# Minibinder mutations against a MarR family regulator

The target is a MarR family transcriptional regulator from Bacillota.

Target sequence: MGAGTSAEEFFLKSINVESIFEFVERTDYLFLYSIKECVEKSDCHEGVYLSEVAEYMKLSIPETSKMVKSLENKGYIIWKLDEKKERTYLVLTNKAIELSNCQKEKMIEAYEKIISNIQEDDLEVTRCTLRKIRQLMEEIK

Starting binder: SDDDDESDPRYRALRREYEEHSEKYGYPLDDDDESDEEFRRRMEERFPGVFAAFRFFPLLNRLDGRGPDVDAAFRAAFEAYRAAQ

Backbone model:
Amino acid sequence: MGAGTSAEEFFLKSINVESIFEFVERTDYLFLYSIKECVEKSDCHEGVYLSEVAEYMKLSIPETSKMVKSLENKGYIIWKLDEKKERTYLVLTNKAIELSNCQKEKMIEAYEKIISNIQEDDLEVTRCTLRKIRQLMEEIK
Amino acid sequence: SDDDDESDPRYRALRREYEEHSEKYGYPLDDDDESDEEFRRRMEERFPGVFAAFRFFPLLNRLDGRGPDVDAAFRAAFEAYRAAQ
């Protein structure tokens, strides 16, 4: 194992993902995020078709429906039938929206805590360096 | 019987969608033997770039001076995942 691989693993694993996902389990959050993204693009007036979520996530219908049942049991979605089109669809509940927002705020708070332990001069140098690198990259093309 | 999947319109809709979708995106999996923990671990392993984005991109966005735009980072990671499929 190279030193770069070990350093990458250290950084990725040193952040406690489970403590960040205090309000919504991380797999649930992934699916709720995906549903929300699909709702904004869906032809379904009230929500999003199950098959649209499956296609967005590149999952099979059985995999998607298993998560849908789990989310329904937790009260995160309402699973309904569009009788005209003979398709099932999902509606996010207020509970899911509120918990997802709290989860997003928790993630922001955790990273603000990390940043607050870095001196402002160091942060400003880092920002300036990143901007300069980006500018030089654009000048190459 | 009342337990007949054929009589429940939601199960008929699922079966129809399954037939239309499965040829394109994967095989039907019999999930009766898979525990919830195993299923969730498999889902996490399916989206490694997205979960890496959960860990890193909010921090990187904050460090870059744009603030924590977690939605933009997650969207970018998802587009990369979808493009690789």

Every structure and binding outcome here comes from computation rather than experiment.

## Binder helices 2 and 3

Round 1 makes R46I and F56L, and predicted affinity decreases relative to the starting design. R46 hydrogen-bonds to the target's K58 backbone and forms a salt bridge with its E63, and isoleucine's side chain can do neither. L56 only grazes target F11, where phenylalanine covers F11 and L12. The lost polar contacts are a plausible cause, though neither mutation is isolated.

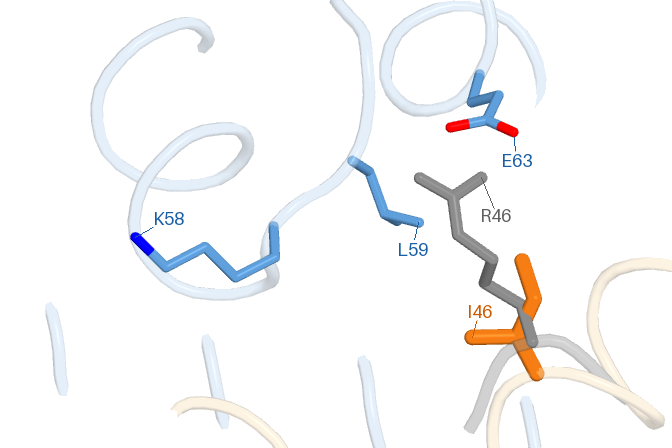
R46I near target K58, L59 and E63, with the old side chain gray, the new one orange and target residues blue. In every panel, a dashed line is a polar contact in that particular model; the text goes by what most predictions agree on, which may be fewer bonds.

In round 2, L59A, V70L and F78S bring a large predicted decline, with no reliable bound structure. Originally, L59 meets target Y111 and I115, V70 meets K104, and F78 covers the target's L30, Y33, Y56 and M57. Stripping hydrophobic bulk from two patches probably hurts, but there are no new contacts to inspect.

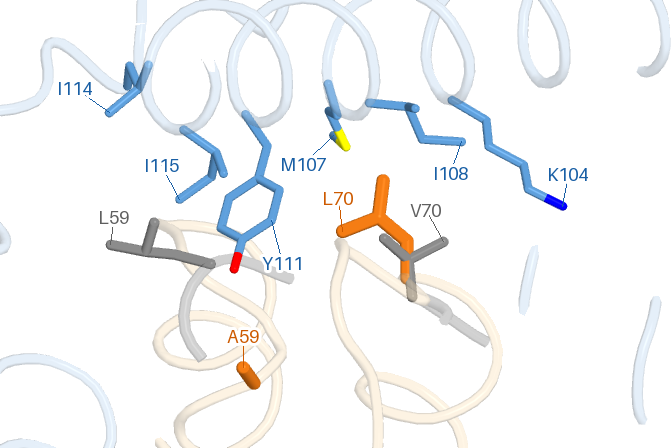
V70L and L59A near target K104, I108, Y111 and I115.

If H21D, P48Q and F74L are made in round 3, binding is likely to be better. Binder positions 21 and 48 have no stable contact before or after, and L74 rests against target Y33 as phenylalanine does. The contacts do not explain the gain. All three carry forward in the new running best.

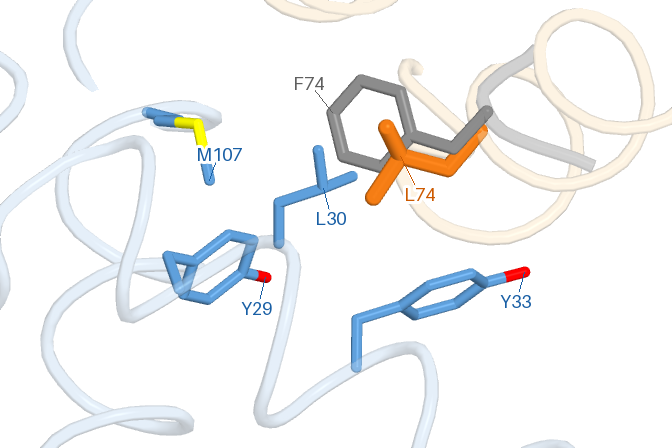
F74L near target Y29, L30 and Y33.

## Around target E63 and E37

With F39L, R46E and R75Y in round 4, predicted affinity falls below the running best. L39 keeps target K66 and M67 but loses E63, and Y75 gives up a salt bridge to target E37. E46 loses both of arginine's polar contacts and puts an acid near target E63. Both replacements of R46 accompany a decline, suggesting that this arginine matters.

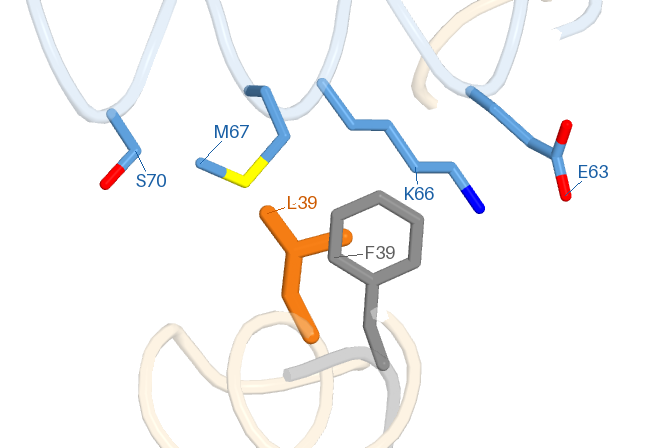
F39L near target E63, K66 and M67.

Round 5, E17Y with F39M, shows no predicted departure from the running best, so neither is kept. Y17 trades a hydrogen bond to target S51 and a salt bridge to target R87 for simple packing against S51. M39, like leucine, holds target K66 and M67 without E63, so the ring looks dispensable.

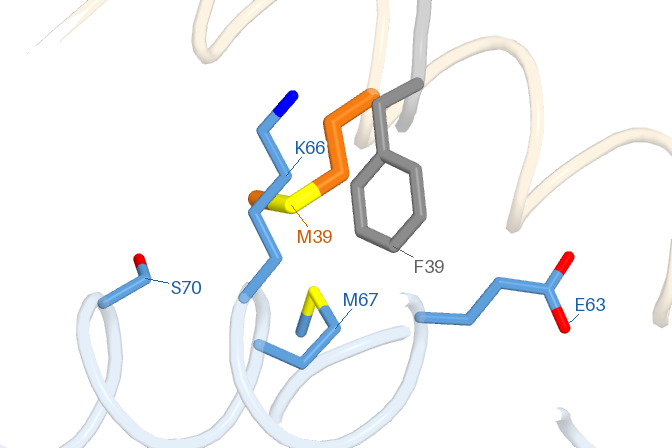
F39M near target E63, K66 and M67.

With P58H and R75L in round 6, binding is expected to be comparable, and the running best stands. H58 touches target Y111 as proline does. L75 keeps a backbone hydrogen bond to target Y33 but loses the E37 salt bridge, which seems to contribute little.

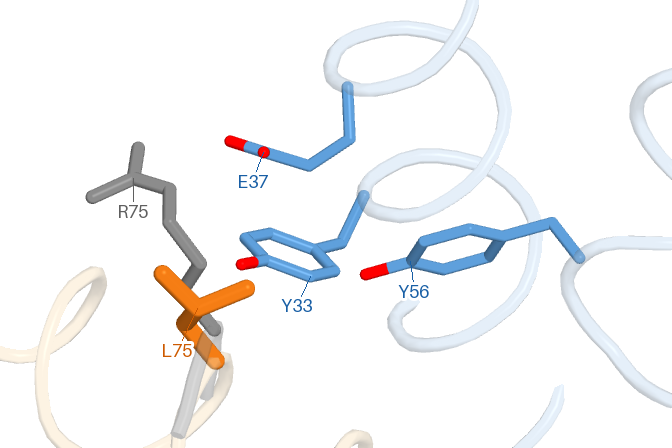
R75L near target Y33, E37 and Y56.

## The target's C-terminal helices and other patches

Following R55M, L63F and D64S in round 7, modelled affinity is maintained, and none is adopted. M55 stays against target I15 but drops a hydrogen bond to the target's L12 backbone. F63 leaves target I115 and spreads over L123, T126, R127 and L130, while S64 loses a salt bridge to target R131. Gains and losses may cancel.

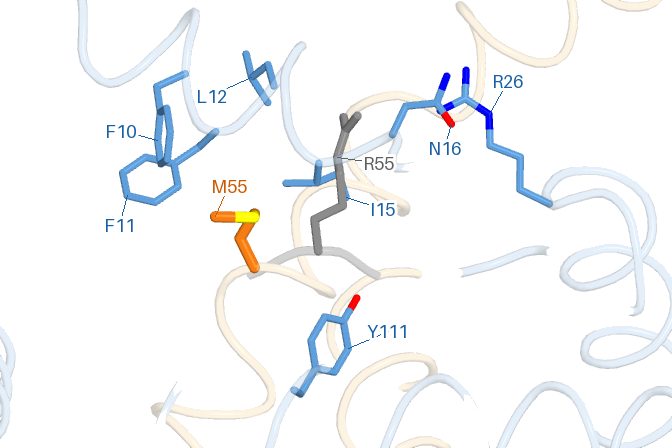
R55M near target L12, I15 and R26.

Round 8 pairs P58F with F78L for a predicted improvement, and both join the running best. F58 reaches target I108 as well as Y111, plausibly burying more nonpolar surface than proline or histidine. L78 retains target L30, Y33 and Y56 while releasing M57. Unlike serine, leucine keeps this patch covered with hydrocarbon, although the credit cannot be divided between the two mutations.

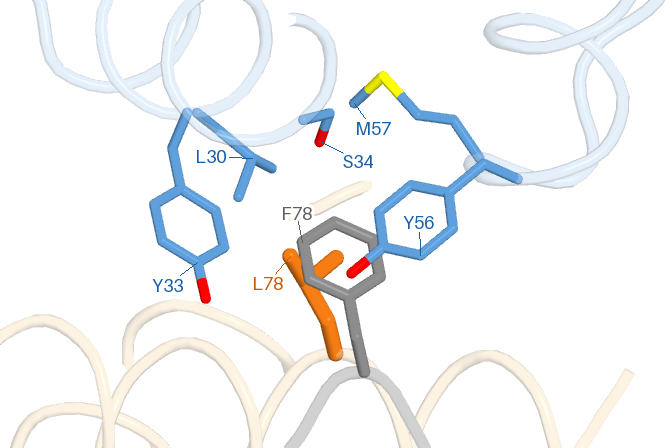
F78L near target L30, Y33, Y56 and M57.

If round 9 adds Y18I and D64L, binding is likely to be better, so both carry forward. I18, in helix 1, touches target I61 as well as P62, and the binder's D21 gains a hydrogen bond to the I61 backbone. Position 64 exchanges a salt bridge, by now with target R134, for packing against target L130. Leucine may offer a hydrophobic contact here that aspartate and serine cannot.

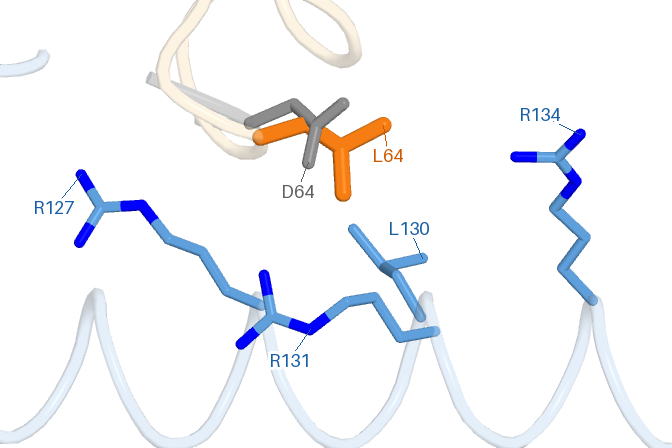
D64L near target R127, L130, R131 and R134.

## The edges of the interface

After R10Q, V50A and Y81I in round 10, predicted affinity decreases, and all are dropped. Q10 keeps the hydrogen bond to the backbone of target W79, on a strand, but no longer lies against that residue. A50 loses target L30. I81 loses tyrosine's packing with target M57 and K58 and its hydrogen bond to the M57 backbone. All three side chains shrink and may simply fall short.

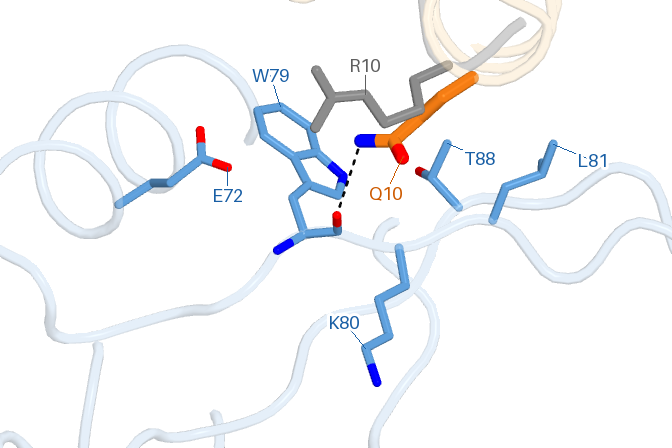
R10Q near target W79, K80 and L81.

Round 11, Y27T with Q48H, is predicted to match the running best, which stays. In a binder loop, T27 gives up tyrosine's contacts with target S60 and P62. Position 48 only brushes target R26 either way. Both sites look peripheral.

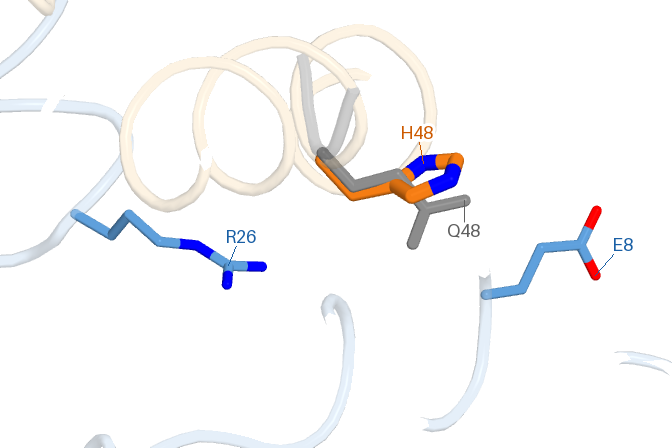
Q48H near target E8 and R26.

## The target's N-terminal region and binder loop contacts

If E23R, A52R and R55V are made in round 12, binding should be comparable by prediction, so none is retained. Binder position 23 has no lasting contact in either form. R52 keeps target L12 and adds a salt bridge to target E8. V55 still meets target I15 and Y111 but loses a hydrogen bond to the F11 backbone. The new ion pair may merely offset that loss.

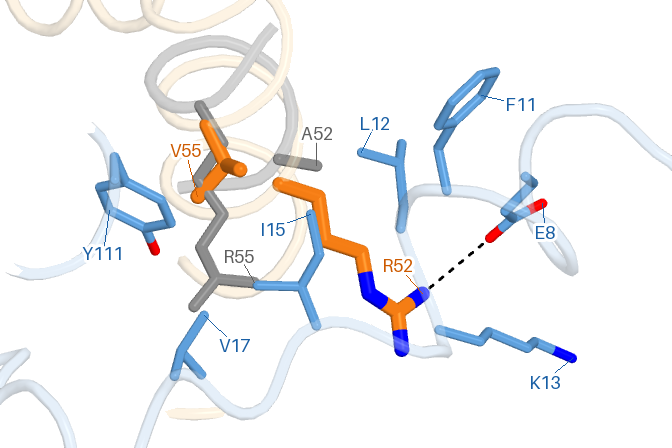
R55V and A52R near target E8, F11, L12, I15 and Y111.

With A52L and R75Y in round 13, computed affinity holds level, and the running best is unchanged. Position 52 shifts from target L12 to K13. Y75 again loses the bridge to target E37, this time without a net penalty, making it an unlikely main cause of the round 4 decline.

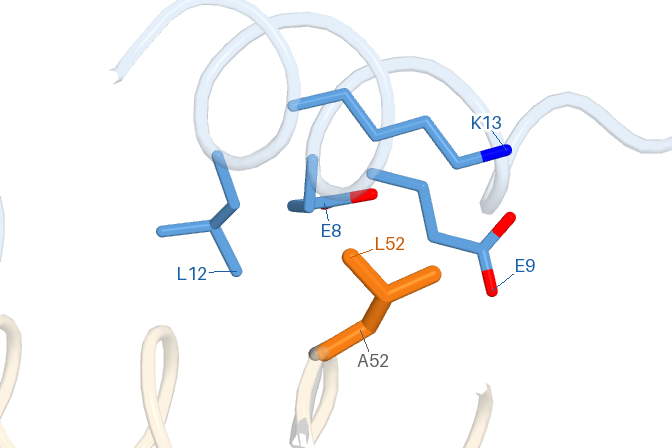
A52L near target L12 and K13.

Round 14 combines R40H, G49Y and R55Y with no predicted change, and they are set aside. H40 forfeits salt bridges to target E25 and D28 but also removes a positive charge near target K74. Y49 reaches target E8 and L12, where glycine has no stable contact. Y55 keeps target I15, swaps F11 and Y111 for F21, and hydrogen-bonds to target R26. These changes may balance out.

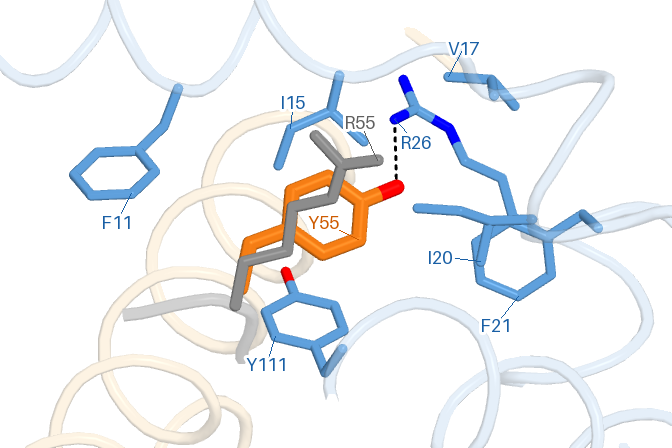
R55Y near target F11, I15, F21, R26 and Y111.

Given E34T and A52M in round 15, binding is likely to be similar, and neither carries forward. T34, in a loop, loses the salt bridge to target K66. M52 touches target L12 just as alanine does, so extra bulk appears to buy nothing.

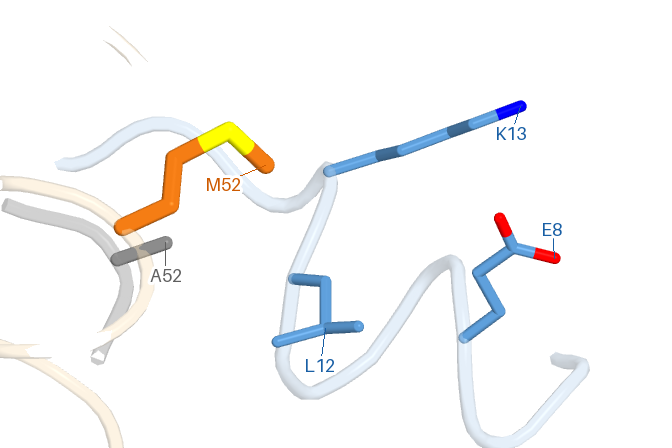
A52M near target E8, L12 and K13.

Following Y27M and F56L in round 16, predicted affinity is maintained, and the running best stays. M27, like threonine, lets go of target S60 and P62. L56 meets target F11 as phenylalanine does. That tolerance points toward R46I as the trouble in round 1, although the background has changed.

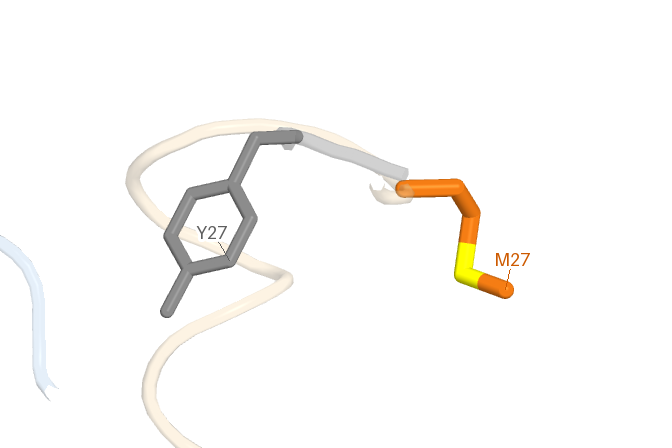
Y27M, with the old binder laid onto the new pose and no target residue close enough to draw.

## What this target wants

The overall best is the round 9 design, carrying Y18I, H21D, P48Q, P58F, D64L, F74L and F78L. It has a confidently modelled interface and is predicted to bind far better than the start.

Final binder: SDDDDESDPRYRALRREIEEDSEKYGYPLDDDDESDEEFRRRMEERFQGVFAAFRFFFLLNRLLGRGPDVDAALRAALEAYRAAQ

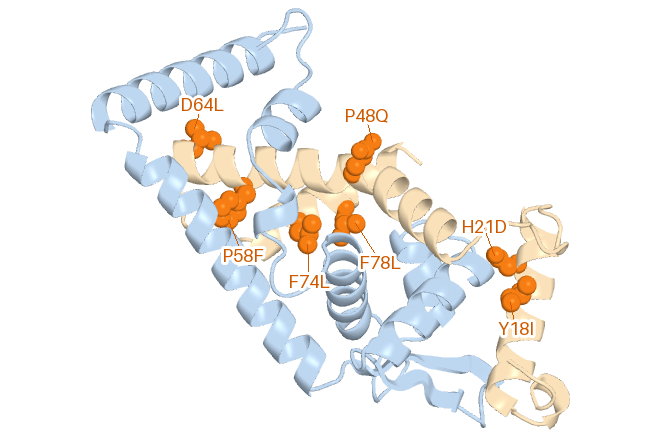
The whole final complex, with the target pale blue, the binder pale orange and side chains that differ from the start as orange spheres.

The predictions favor hydrophobic coverage of three target regions, though mutations always come in groups and individual credit is inferred. The target's patch around L30, Y33, Y56 and M57 takes binder F47, V50, L74 and L78, with leucine sufficient at the last two. Its C-terminal stretch from I108 to L130 takes binder F58, L59, L60, L63 and L64. Its I61 and P62 suit binder I18.

The favored polar contacts come from binder R46, which reaches the target's K58 backbone and E63, and Y81, which reaches its M57 backbone. Salt bridges from binder positions 17, 34, 40 and 75 look expendable, and positions 27, 52 and 55 accept varied side chains without predicted gain.

The predictions argue against replacing binder R46 with a hydrophobic or acidic residue, shrinking R10, V50 and Y81 together, and above all combining small residues at 59 and 78 with a larger one at 70.